# Shaping a minibinder for a bacterial (2Fe-2S) ferredoxin domain

The target is a bacterial (2Fe-2S) ferredoxin domain-containing protein.

Target sequence: MSVQFCIGGCCTRAGAREAYEALLDSLKEAGALGKVSVVPVDCVDMCSDAPVLRQLPDRKWARRVSPAWAARLGRDLAKDRRAR

Starting binder: SNEEVLEFIAKIMGFKSVEELKRFMEDQGYSYSAEELLDFTVDNADMLSEEEAYEAVEFLKENGGVSEEDVEDAKEDLEFVFRILRKFQ

Every structure and binding outcome here comes from computation, not from experiment.

## The binder's last helix

What does a hydroxyl add in the substitution F80Y? The binder's Phe80 rests against the target's Ser26, Glu29 and Arg75. Predicted binding is essentially unchanged, so the starting design remains the incumbent, the best so far and the parent of the next mutant. Tyr80 keeps those neighbors and forms hydrogen bonds to the side chain and backbone of Ser26. Small losses nearby, including a backbone hydrogen bond from binder Glu76 to target Arg75, may offset the gain.

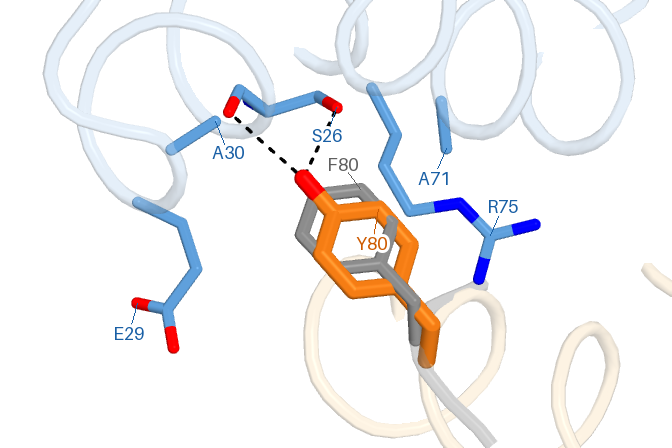
F80Y beside target Ser26, Glu29 and Arg75, with the old side chain in gray, the new one in orange and target residues in blue. The close-ups each come from a single predicted structure, whose polar contacts are dashed; the description keeps to bonds found in a majority of the models.

How does an acid fare in the same place? F80E replaces the ring lying against target Ser26, Glu29 and Arg75 with glutamate. The mutant ranks far lower, and the model cannot place it reliably on the target. Losing the ring's broad surface is a plausible cause, perhaps compounded by repulsion from Glu29.

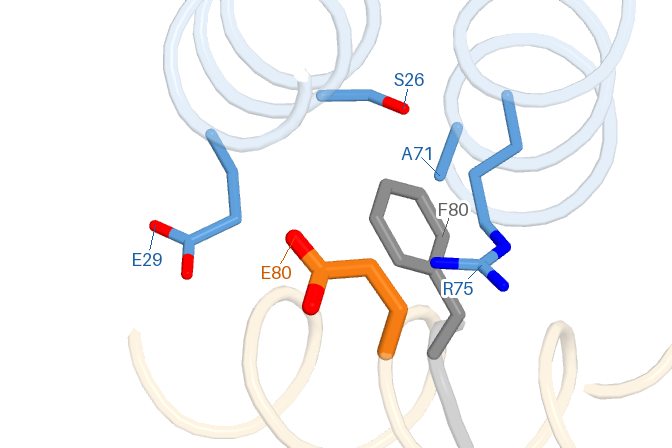
F80E with target Ser26, Glu29, Ala71 and Arg75.

What about the neutral counterpart, F80Q? Glutamine carries no charge into the site that Phe80 occupies beside target Glu29 and Arg75. Predicted binding is again much weaker, with no dependable arrangement of the complex. Charge alone therefore seems insufficient to explain the glutamate result, and the missing ring is the likelier common cause.

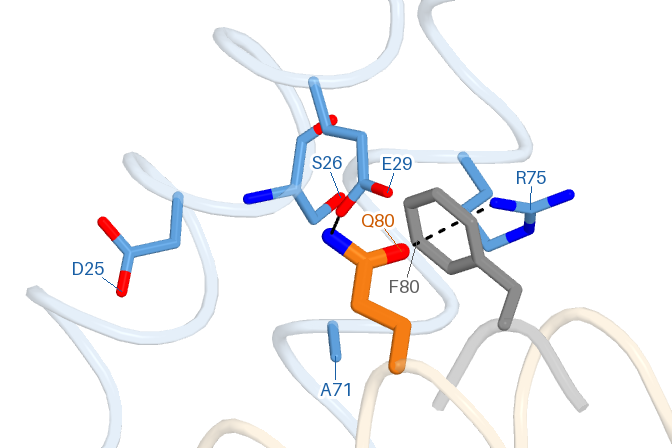
F80Q near target Asp25, Ser26, Glu29 and Arg75.

What happens a turn earlier in the helix, with E76I? The binder's Glu76 makes a backbone hydrogen bond to target Arg75. This mutant ranks lower than the incumbent. Ile76 only grazes the arginine, and the hydrogen bond is gone. A hydrophobic side chain with little to lean on is probably a poor trade for an acid near a positive charge.

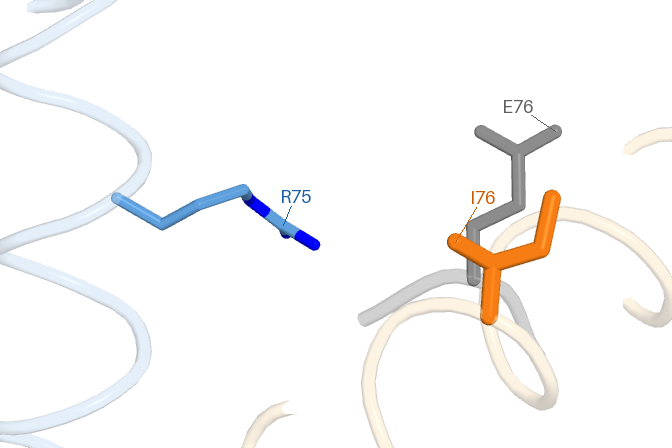
E76I next to target Arg75.

## The third helix, facing target Trp69 and Arg72

What follows when D43G removes a side chain altogether? The binder's Asp43 forms a salt bridge with target Arg72 and touches Trp69, while its backbone hydrogen bonds to target Ser66 and to the backbone of Trp69. Predicted binding is greatly improved, and this mutant becomes the incumbent.

Of those contacts, Gly43 retains only the backbone bond to Trp69. Elsewhere, the binder's Tyr30 now hydrogen bonds to Trp69 and lies against target Arg84. Removing the aspartate may make room for this arrangement, which suggests that even a side chain with a salt bridge can cost more than it contributes.

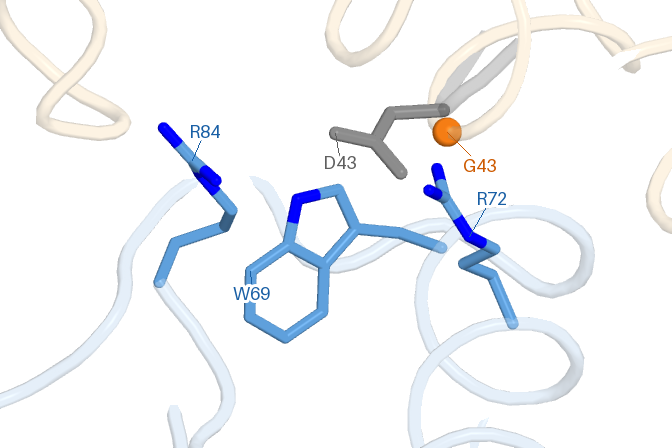
D43G with target Trp69, Arg72 and Arg84.

Does an extra carbon matter next door, in V42I? The binder's Val42 sits against target Arg72. The modelled interaction stays about the same, and valine is kept. Ile42 touches the same arginine and finds no new partner, so the added bulk appears tolerated but unproductive.

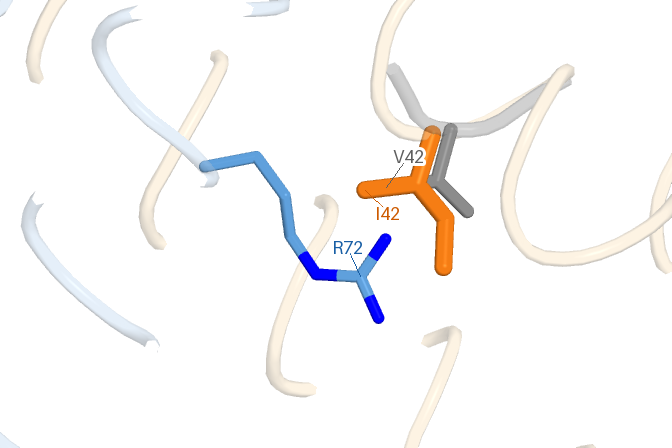
V42I beside target Arg72.

## The site between target Ser26, Glu29 and Arg75

How does F80Q behave with Gly43 in place? The incumbent's Phe80 still contacts target Ser26, Glu29 and Arg75. By the model, the mutant is far less likely to bind. This time there is a structure to inspect: Gln80 hydrogen bonds to Glu29 and touches Arg75 but leaves Ser26, and the binder's Val81 and Ile84 lose some packing too. The new polar contact apparently cannot replace the ring.

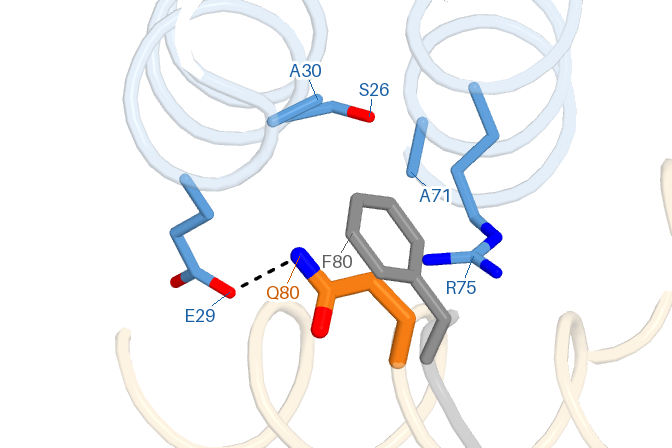
F80Q in the Gly43 design, with target Ser26, Glu29, Ala30 and Arg75.

What if the side chain stays hydrophobic, as in F80L? Leucine takes over from the ring that spans target Ser26, Glu29 and Arg75. Predicted binding is sharply reduced. Leu80 reaches only Arg75, and the binder's Val81 and Ile84 again lose contacts. The site seems to depend on the length and flat face of an aromatic residue, beyond simple greasiness.

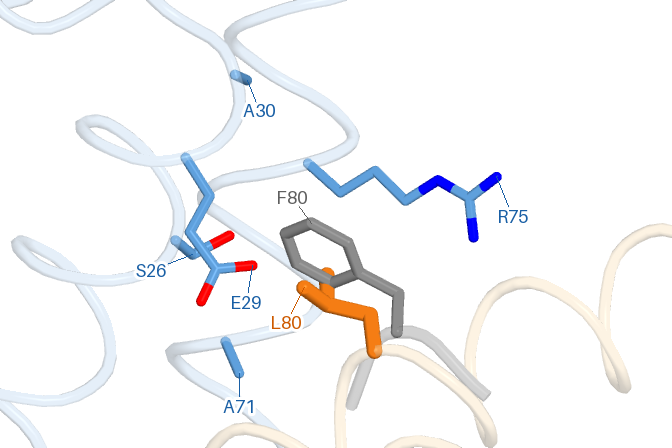
F80L among target Ser26, Glu29, Ala71 and Arg75.

## The Tyr30 loop and the last helix of the binder

What does Y30I do in the binder's loop? Tyr30 hydrogen bonds to target Trp69 and leans on target Arg84. The modelled interaction gets weaker. Ile30 makes no lasting contact with the target, presumably because it is shorter and has no hydroxyl. This fits the idea that engaging Tyr30 is part of the benefit of D43G, though it does not separate the ring's role from the hydroxyl's.

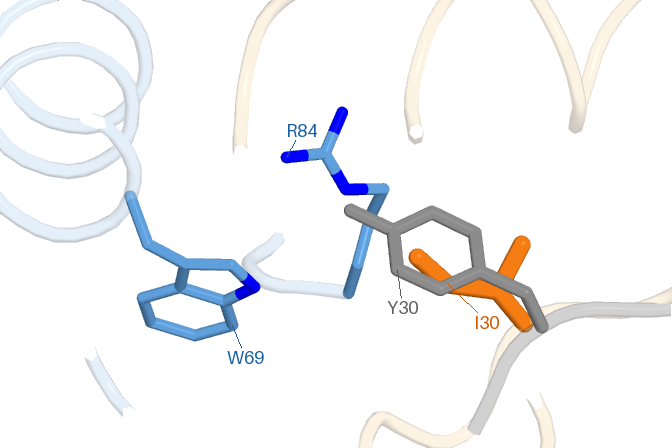
Y30I with target Trp69 and Arg84.

How does a more flexible side chain fare in L85M? The binder's Leu85 covers target Pro67 and Ala68, a small nonpolar patch. The mutant ranks lower. Met85 touches the same residues, while a salt bridge elsewhere, between binder Asp39 and target Arg84, disappears. The local contacts do not explain the drop, although methionine generally gives up more freedom than leucine when held still.

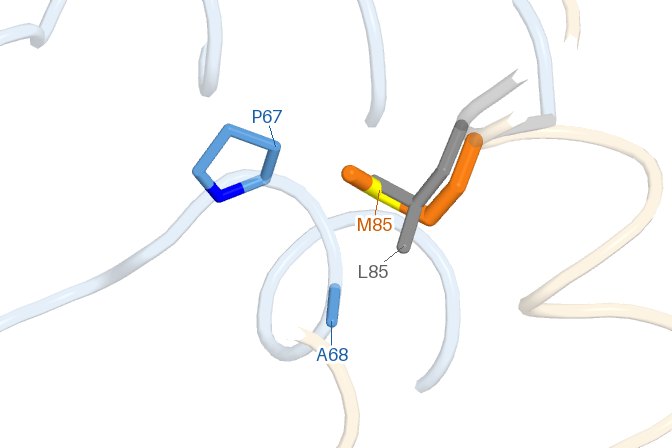
L85M against target Pro67 and Ala68.

What does a short amide offer in F80N? The outgoing Phe80 touches target Ser26, Glu29 and Arg75. Predicted binding is far weaker. Like leucine, Asn80 keeps only the contact with Arg75. Polar or hydrophobic, the nonaromatic replacements all point to the ring as the feature that matters.

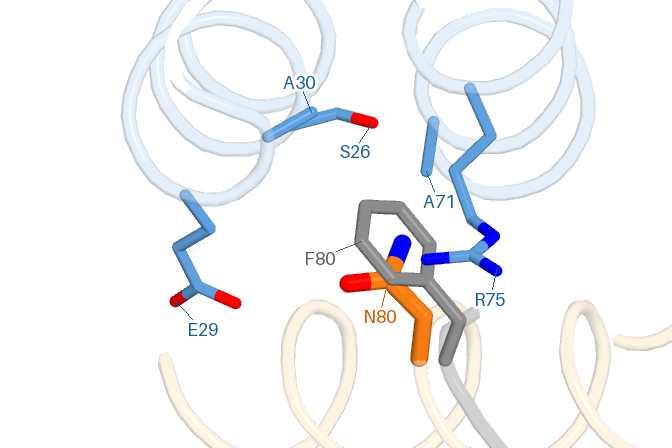
F80N with target Ser26, Glu29, Ala30 and Arg75.

What does a hydroxyl change near the binder's tip, in F88Y? Phe88 lies against target Glu21 and Ala22. The mutant ranks about level with the incumbent, which keeps its phenylalanine. Tyr88 preserves the packing and adds hydrogen bonds to target Asp25 and the backbone of Glu21. These may do little more than replace bonds that the same groups would make with water.

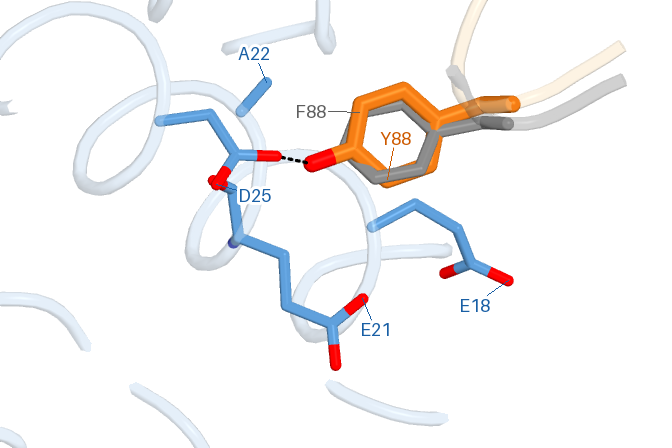
F88Y beside target Glu18, Glu21, Ala22 and Asp25.

## The second helix, near target Asp49 and Arg64

What happens when D27N removes a charge but keeps the shape? The binder's Asp27 forms a salt bridge with target Arg64 and also sits close to the negatively charged target Asp49. Predicted binding is improved, and the new incumbent carries both D27N and D43G.

Asn27 gives up the salt bridge, hydrogen bonds to Asp49 and touches target Arg63. Its binder neighbor Gln28 gains a hydrogen bond to the backbone of Arg63 and settles against Arg64. Unlike a carboxylate, an amide can donate a hydrogen bond to an acid, and turning repulsion into attraction probably outweighs the lost ion pair.

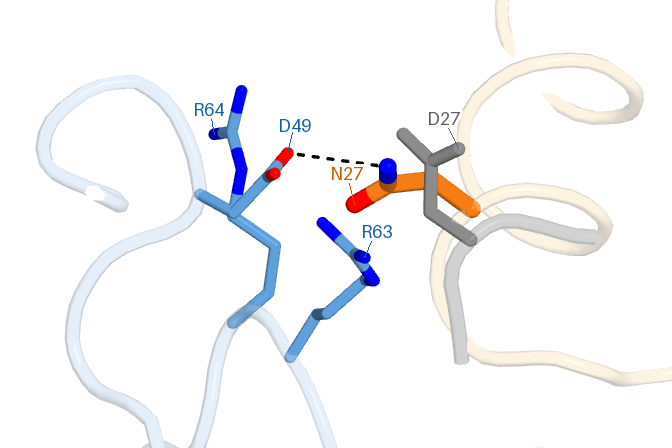
D27N with target Asp49, Arg63 and Arg64.

## Along the target helix from Pro67 to Arg75

How does the interface respond to A45H? The binder's Ala45 only brushes target Ala68, and histidine is both larger and more polar. The mutant ranks far lower. The model finds no trustworthy placement for it, so there are no contacts to explain why. The ring may crowd the target or disturb the binder's own fold.

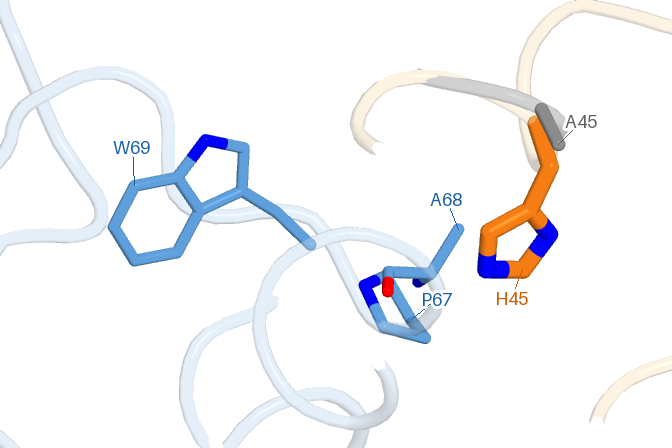
A45H laid onto the earlier design's pose, near target Pro67, Ala68 and Trp69.

What does F80Y do alongside Asn27 and Gly43? The binder's Phe80 still nestles against target Ser26, Glu29 and Arg75. Here the modelled interaction gets stronger, and the mutant becomes the incumbent.

Tyr80 keeps the ring's contacts and hydrogen bonds to the side chain and backbone of Ser26, just as it does in the starting design, so its own contacts do not explain the different outcome. One clue is that the backbone bond from binder Glu76 to target Arg75 is gained here, whereas the earlier mutant loses it. The hydroxyl's value seems to depend on how the rest of the binder sits.

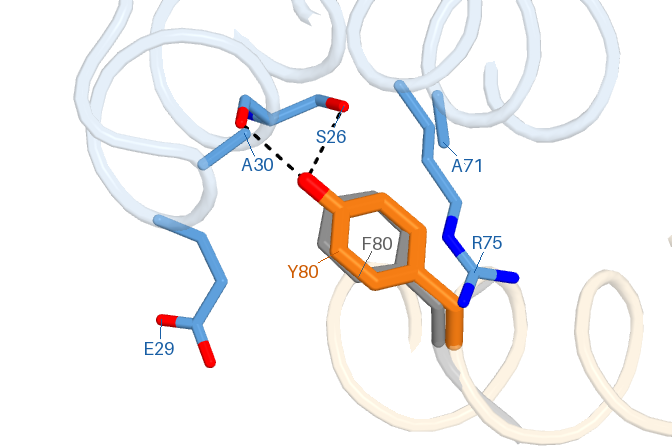
F80Y in the Asn27 and Gly43 design, with target Ser26, Glu29 and Arg75.

What does a large aromatic side chain do in V42W? In this incumbent, Val42 makes only glancing contact with target Ala68 and Arg72. Predicted binding is greatly reduced, and the model settles on no reliable complex. Since isoleucine is tolerated here in an earlier design, tryptophan probably exceeds the space available. Light contact need not mean there is room to fill.

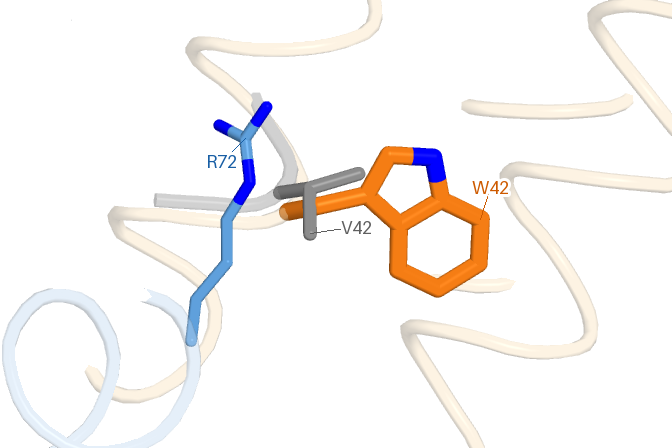
V42W beside target Arg72.

## The whole interface

The best design overall carries D27N, D43G and F80Y. It ranks far higher than the start, and its interface is predicted with confidence.

Final binder: SNEEVLEFIAKIMGFKSVEELKRFMENQGYSYSAEELLDFTVGNADMLSEEEAYEAVEFLKENGGVSEEDVEDAKEDLEYVFRILRKFQ

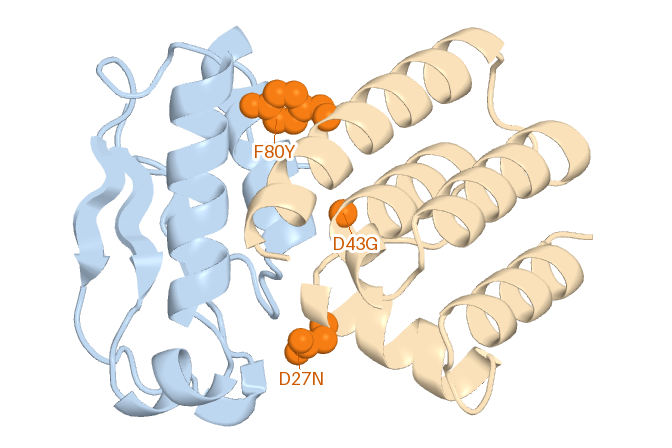
The final complex, with the target in pale blue, the binder in pale orange and the side chains that differ from the start as orange spheres.

The predictions most clearly favor an aromatic ring at binder position 80, spanning target Ser26, Glu29 and Arg75, with tyrosine preferred once Asn27 and Gly43 are present. Along the same helix, Val81, Ile84, Leu85 and Phe88 supply hydrophobic packing, and tyrosine serves about as well at 88. The binder's Arg83 and Lys87 pair with target Glu29, while its Asp39 and Asp77 pair with target arginines, though no mutant tests these charged residues.

Elsewhere on the binder, the model favors glycine at 43, whose backbone bonds to target Ser66 and Trp69, and tyrosine at 30, which reaches target Trp69, Arg72 and Arg84. At 27 it prefers a neutral amide that can hydrogen bond to target Asp49.

The predictions argue against nonaromatic residues at binder position 80, bulky rings at 42 or 45, and an acid facing target Asp49. They also disfavor isoleucine in place of the binder's Tyr30 or Glu76, and methionine in place of its Leu85.